Engineer: The target is the DUF3263 domain-containing protein from Rhodococcus opacus.

Target sequence: MDRNMELLEFARRWKHWGGGPEGDIFVTFGLSAQEYFRRVHGLLDTIAARYLTPTETQDLKTICLARLGRHSGPRYVDSGTLNR

Starting nanobody, numbered sequentially along the chain: QVQLVESGGGLVQAGGSLKVSCAASGRTSSIYATAWFRQAPGKEREFVSGITYDGITLYADSVKGRFTISRDNTKNTVSLQMDSLKPEDTAVYYCAATTKPAGNGLSVSFYDYWGQGTQVTVSS

Modelled complex:
Amino acid sequence: MDRNMELLEFARRWKHWGGGPEGDIFVTFGLSAQEYFRRVHGLLDTIAARYLTPTETQDLKTICLARLGRHSGPRYVDSGTLNR
Amino acid sequence: QVQLVESGGGLVQAGGSLKVSCAASGRTSSIYATAWFRQAPGKEREFVSGITYDGITLYADSVKGRFTISRDNTKNTVSLQMDSLKPEDTAVYYCAATTKPAGNGLSVSFYDYWGQGTQVTVSS
């Protein structure tokens, strides 16, 4: 599975949980949450995301923008650390 | 419409176990995720654990390894097994369900339907 598909599938899997915990993102991809959602947001307008429905694409864009809109804000220890 | 009814709360000594259950009725096929929240006196309602319709679970760090969420689709019931209970777990536990297909399930605003709550009290 190519890297772009892996990034998109993780976001799709976690779509009810705001795109997933930053700890799980780091373990899976070695990325900060900010870098991960920046990459996913960029992929959603490319051919890599064509397998998603328009509704799924819009839901994931909304999640990415929400996670990216909190950049430079304080990080809450108890809200930023979730586990499976 | 969806109705949620919690059961199984009570008084238990520290180190003990308790199971709370959430029975859903009505248009249950429209539920995308079910979660447990809790609220201690003087505190805001906080996420405890959740499970999606396709089985993706999530736990707050404070309960990880001690609590287990499970779902029985034949009974439309979501349960939370709470082991190694601490006084800090004392709270009203609420079942919540969402019909939204995506969003931030840690936020109370994601959930459309709520039960009335069940009290869990852990004595030292």
């Amino acid at each position: 599975m190519d890297r772009n598909m892996e990034l998109l599938e993780f976001a799709r899997r976690w779509k009810h949980w705001g795109g997933g915990p930053e700890g799980d993102i780091f373990v899976t991809f070695g990325l900060s949450a900010q870098e991960y959602f920046r990459r996913v947001h960029g992929l959603l307008d490319t051919i890599a995301a064509r397998y998603l429905t328009p509704t799924e694409t819009q839901d994931l864009k909304t999640i990415c923008l929400a996670r990216l809109g909190r950049h430079s804000g304080p990080r809450y220890v108890d809200s930023g650390t979730l586990n499976r | 419409q969806v109705q949620l009814v919690e059961s199984g709360g009570g008084l238990v000594q520290a180190g003990g176990s308790l199971k709370v259950s959430c029975a859903a009725s009505g248009r249950t096929s429209s539920i995308y995720a079910t979660a447990w929240f809790r609220q201690a006196p003087g505190k805001e309602r906080e996420f405890v654990s959740g499970i999606t319709y396709d089985g993706i679970t999530l736990y707050a760090d404070s309960v990880k390894g001690r609590f287990t969420i499970s779902r029985d689709n034949t009974k439309n019931t979501v349960s939370l097994q709470m082991d190694s209970l601490k006084p800090e777990d004392t709270a009203v536990y609420y079942c919540a369900a969402t019909t939204k297909p995506a969003g931030n399930g840690l936020s109370v605003s994601f959930y459309d339907y709520w039960g009335q709550g069940t009290q869990v009290t852990v004595s030292s």

Analyst: All structures and effects here come from computation, not from experimental measurement.

Engineer: The first variant combines p.Ile56Phe and p.Gly103Gln. The binder's Ile56, in CDR2, packs against target Arg13 and hydrogen-bonds through backbone to Trp17. Its Gly103, in CDR3, makes backbone-to-backbone bonds with target Lys15 and Gly18. What happens?

Analyst: The pair is computed to be unfavorable. No reliable pose emerges. Either larger side chain might disturb those bonds, but their effects can't be separated.

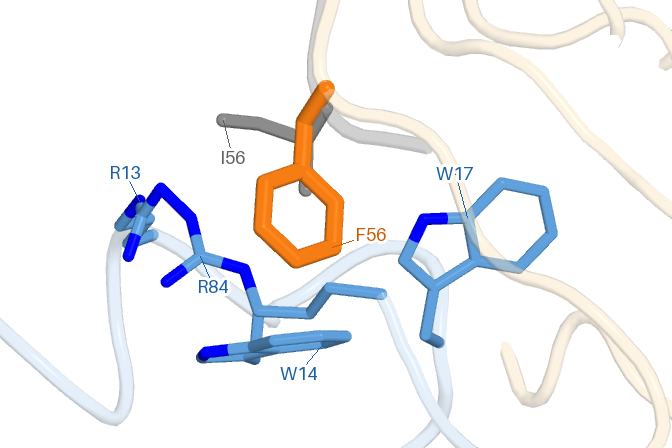
Change p.Ile56Phe on the earlier pose near target Arg13, Trp14 and Trp17, with the old side chain gray, the new one orange and target residues blue. In every panel, a dashed line is a polar contact in that particular model; some don't hold up in repeat predictions, and the text doesn't count them.

Engineer: What about p.Tyr111Arg? This CDR3 tyrosine only grazes target Trp17.

Analyst: That is computed to be unfavorable. The binder has no convincing placement, and so slight a contact doesn't explain why.

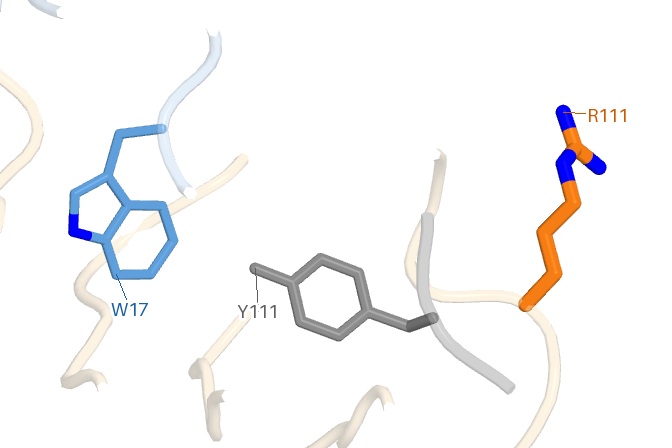
Change p.Tyr111Arg on the earlier pose, beside target Trp17.

Engineer: And p.Tyr111Met, putting an uncharged side chain at that same marginal contact?

Analyst: Methionine is also computed to be unfavorable. The pose is again uncertain, so arginine's charge is probably not the whole explanation.

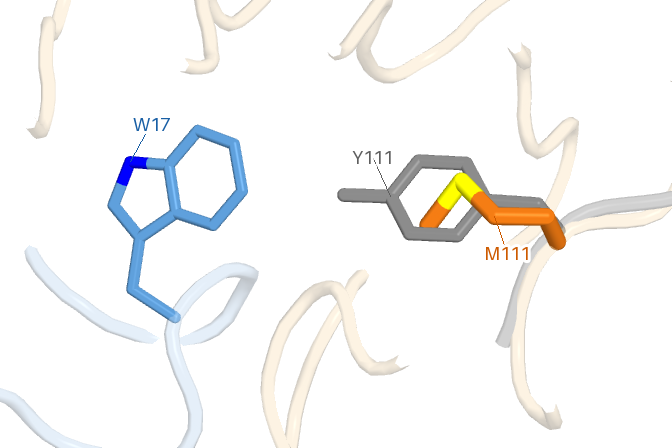
Change p.Tyr111Met on the earlier pose, with target Trp17.

Engineer: Next, p.Gly50Tyr with p.Gly103Phe. Gly50 in CDR2 brushes target Trp17, while Gly103 bonds to the target's backbone.

Analyst: Together they are computed to be unfavorable. No dependable complex is predicted. Two rings replacing glycines may crowd the interface, though neither can be singled out.

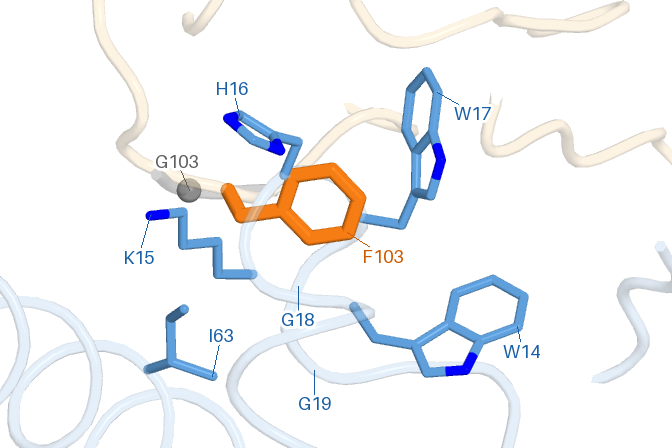
Change p.Gly103Phe on the earlier pose, near target Trp14 through Gly19 and Ile63.

Engineer: How does p.Gly50Ser fare alone, at that light contact with target Trp17?

Analyst: It is computed to be unfavorable, and leaves the binding mode unresolved. Perhaps even a small side chain lacks room here.

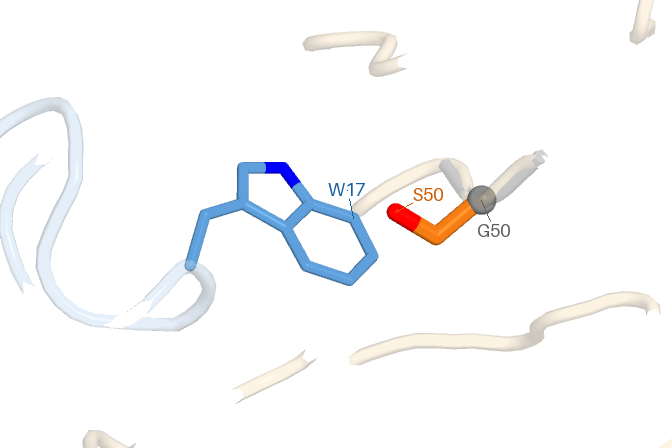
Change p.Gly50Ser on the earlier pose, next to target Trp17.

Engineer: Back at the tyrosine skimming target Trp17, what does p.Tyr111Lys do?

Analyst: Lysine is computed to be unfavorable, with no trustworthy pose. Arginine, methionine and lysine all lack the aromatic ring, which may support CDR3's shape.

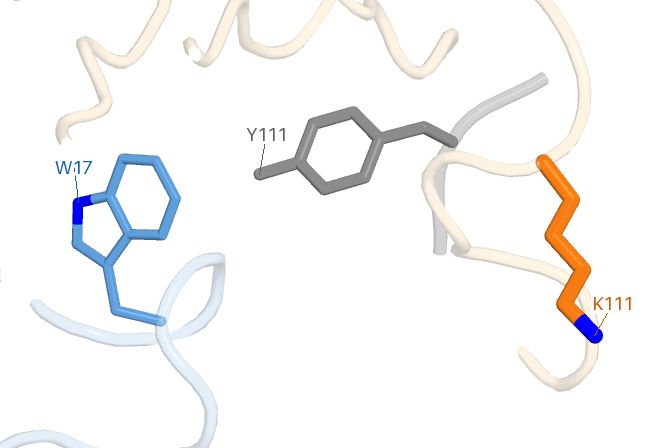
Change p.Tyr111Lys on the earlier pose, alongside target Trp17.

Engineer: Now p.Tyr59Asp in CDR2 with p.Ser107Leu in CDR3. Neither original residue touches the target consistently.

Analyst: This combination is computed to be favorable and becomes the working design. The binder's Asp59 still has no consistent contact, while Leu107 just reaches target Arg75. Added nonpolar surface may help, but the credit can't be divided.

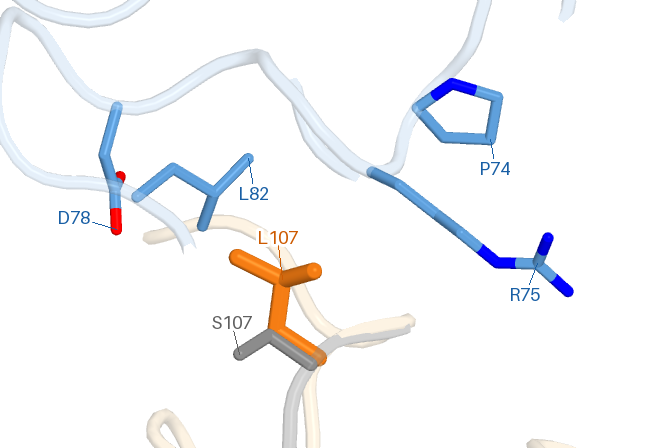
Change p.Ser107Leu, with the old binder laid onto the new pose, near target Pro74, Arg75, Asp78 and Leu82.

Engineer: What if that leucine, just touching target Arg75, is replaced through p.Leu107Phe?

Analyst: The change is computed to be favorable, so it carries forward. Phe107 brushes target Leu82, and the binder's Phe110 picks up packing against target His16. The larger ring may help seat CDR3, though its own contact is slight.

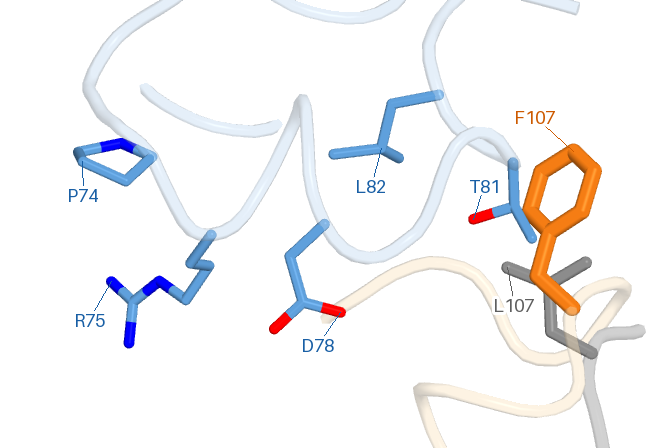
Change p.Leu107Phe near target Pro74, Arg75, Asp78, Thr81 and Leu82.

Engineer: Its CDR3 neighbor Leu106 has no lasting target contact. What about p.Leu106Asp?

Analyst: Aspartate there is computed to be strongly unfavorable. The complex can't be placed reliably. Target contacts offer no explanation; the leucine may brace the loop against the nanobody itself.

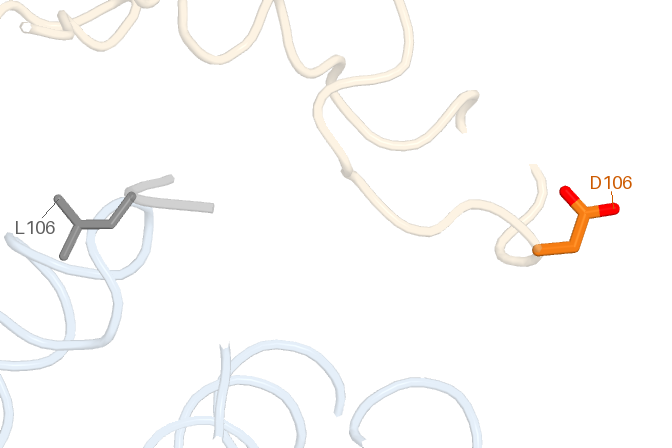
Change p.Leu106Asp on the earlier pose, with no target residue close enough to draw.

Engineer: In CDR1, Tyr32 only grazes target His16 in the working design. How does p.Tyr32Lys do?

Analyst: It is computed to be favorable and joins the working design. Lys32 packs against His16, and Phe107 gains packing on target Tyr76 and Asp78. Lysine's flexible chain may fit the histidine better than a rigid ring does.

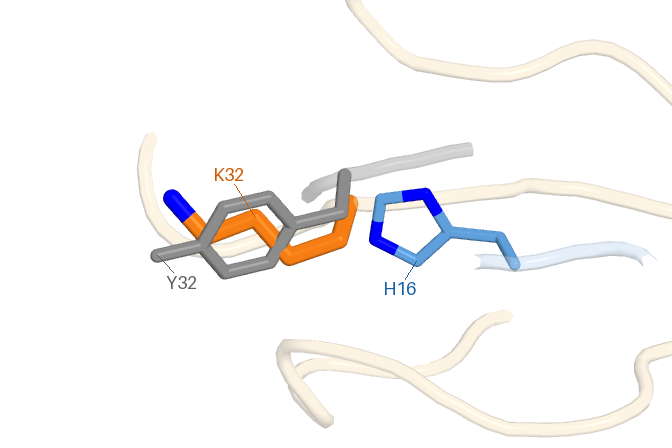
Change p.Tyr32Lys beside target His16.

Engineer: Take p.Thr34Ala with p.Lys100Tyr. Thr34 in CDR1 lightly touches target Trp17, and Lys100 in CDR3 lies against target Arg75.

Analyst: That pairing is computed to be markedly unfavorable. No credible pose results. Losing threonine's support or lysine's flexible fit could each be responsible.

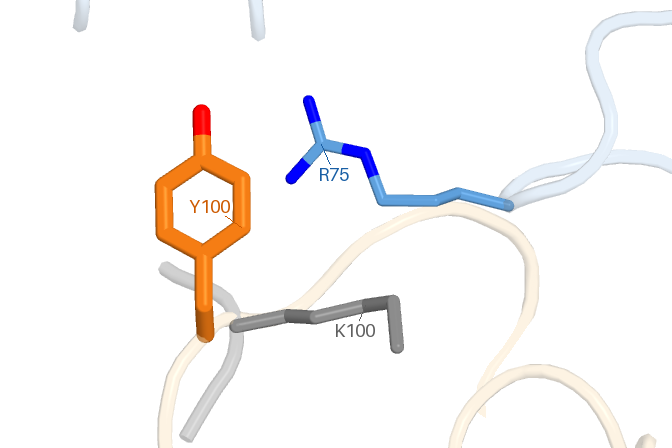
Change p.Lys100Tyr on the earlier pose, next to target Arg75.

Engineer: And p.Asn104Val? That CDR3 asparagine rests against target Gly18.

Analyst: Valine is computed to be strongly unfavorable, with no settled pose. Asn104 sits between two backbone-bonding glycines, and a branched side chain may resist the turn they need.

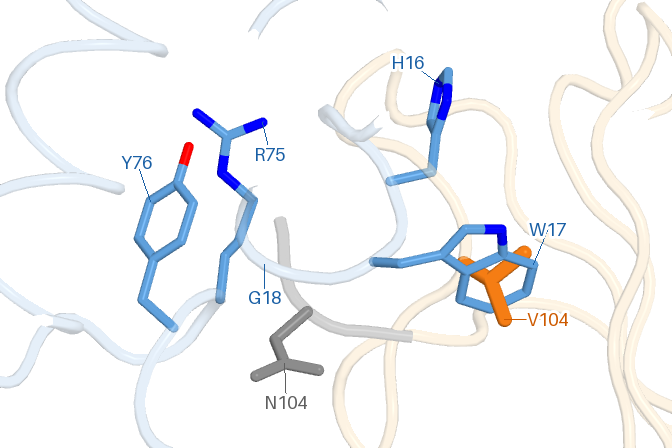
Change p.Asn104Val on the earlier pose, near target His16, Trp17, Gly18, Arg75 and Tyr76.

Engineer: Leu58 in CDR2 packs against target Trp17. What comes of p.Leu58Pro?

Analyst: The variant is computed to be unfavorable. The pose shifts: Pro58 contacts target Trp14 and Trp17, and the binder's Ala33 meets His16 and Trp17. However, Ile56 loses its bond to Trp17, Tyr53 leaves His16, and Phe107 leaves target Asp78. Proline may distort the CDR2 backbone.

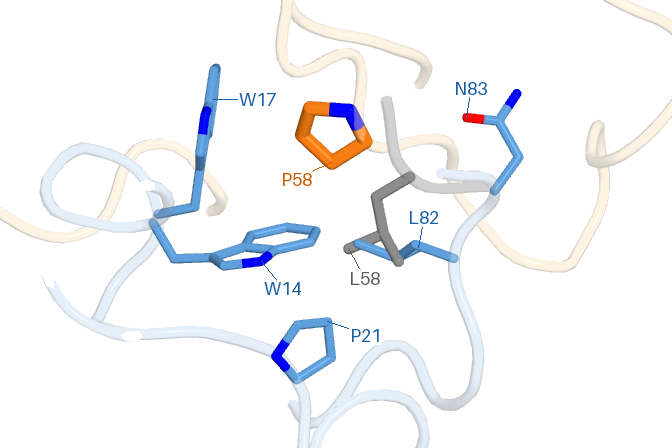
Change p.Leu58Pro near target Trp14, Trp17, Pro21, Leu82 and Asn83.

Engineer: And p.Leu58His, replacing the same leucine against target Trp17?

Analyst: Histidine is computed to be heavily unfavorable. It also contacts both tryptophans, but Ile56 loses its Trp14 packing and Trp17 bond, and Lys32 leaves target His16. Both replacements cost that bond, suggesting leucine's shape keeps CDR2 aligned.

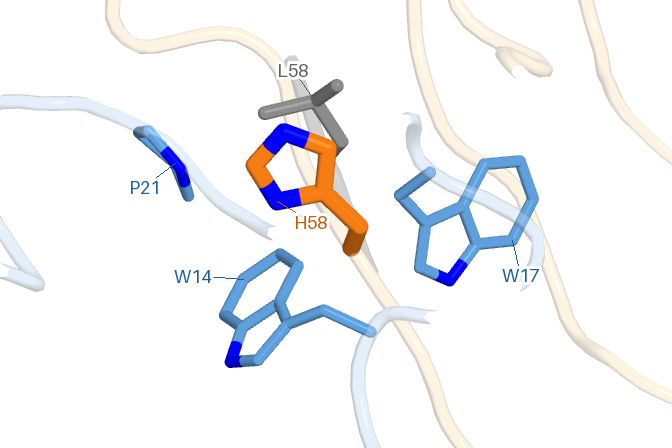
Change p.Leu58His near target Trp14, Trp17 and Pro21.

Engineer: What does p.Asn104Leu do at the contact with target Gly18?

Analyst: It is computed to be very unfavorable. As with valine, the placement is uncertain. Both are nonpolar, so asparagine's polar amide or its tolerance of tight turns may matter.

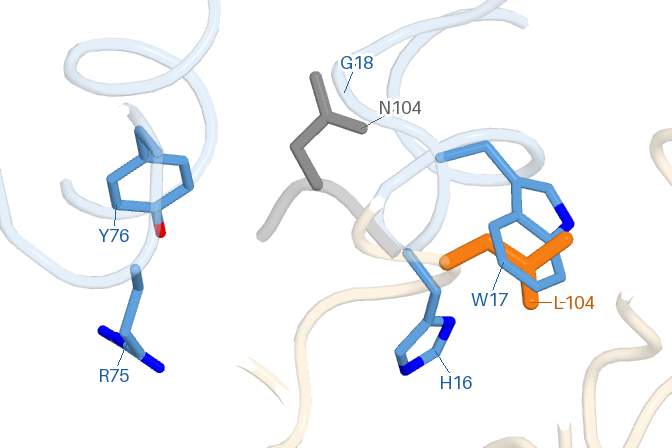
Change p.Asn104Leu on the earlier pose, near target His16, Trp17, Gly18, Arg75 and Tyr76.

Engineer: Consider p.Gly103Trp alone. In the working design, this glycine bonds to the backbone of target Lys15, Trp17 and Gly18.

Analyst: Tryptophan is computed to be strongly unfavorable. The binder moves, and Trp103 trades those bonds for packing and a backbone hydrogen bond with target His16. Leu58 gains target Pro21 and Asn104 gains target Tyr76, but the binder's Lys32, Thr52 and Tyr53 all lose His16. Any bulk here probably prevents the close backbone approach, which also fits the glutamine and phenylalanine variants.

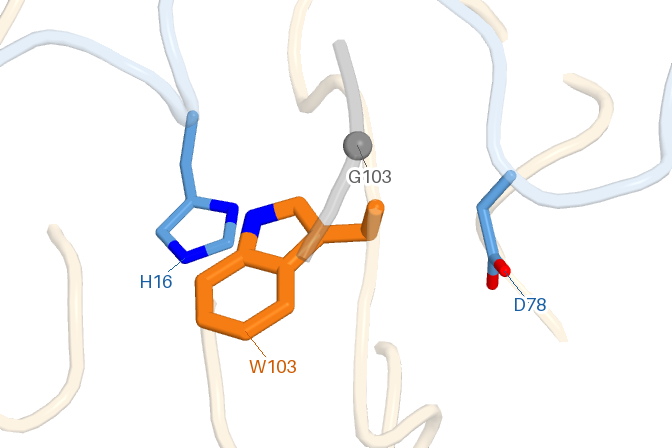
Change p.Gly103Trp, with the old binder laid onto the new pose, near target His16 and Asp78.

Engineer: Which design comes out best?

Analyst: The one carrying p.Tyr32Lys, p.Tyr59Asp and p.Ser107Phe. It is computed to be far more favorable than the start, with moderate confidence in its interface.

Its sequence: QVQLVESGGGLVQAGGSLKVSCAASGRTSSIKATAWFRQAPGKEREFVSGITYDGITLDADSVKGRFTISRDNTKNTVSLQMDSLKPEDTAVYYCAATTKPAGNGLFVSFYDYWGQGTQVTVSS

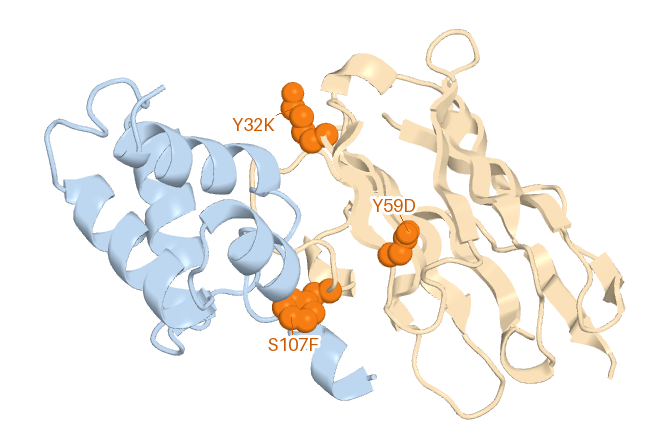
The whole final complex, with the target pale blue, the binder pale orange and side chains differing from the start as orange spheres.

Engineer: What does this target want from a binder?

Analyst: The predictions favor a close grip on its Lys15 to Gly18 loop. The binder's Pro101, Gly103 and Gly105 provide backbone hydrogen bonds there, with Asn104 against Gly18. Target His16 is surrounded by Lys32 and by Thr52, Tyr53 and Phe110. Target Trp17 takes largely nonpolar packing from Phe47, Thr52, Ile56 and Leu58, plus the Ile56 backbone bond.

A second patch spans target Pro74 to Asp78. It favors an aromatic ring at binder position 107, while Lys100 packs against Arg75 and Val108 and Ser109 hydrogen-bond to Asp78.

The predictions argue against bulk at binder positions 50 and 103, nonpolar replacements for Asn104, and proline or histidine at 58. They also favor keeping Leu106 and Tyr111, although these touch the target little or not at all.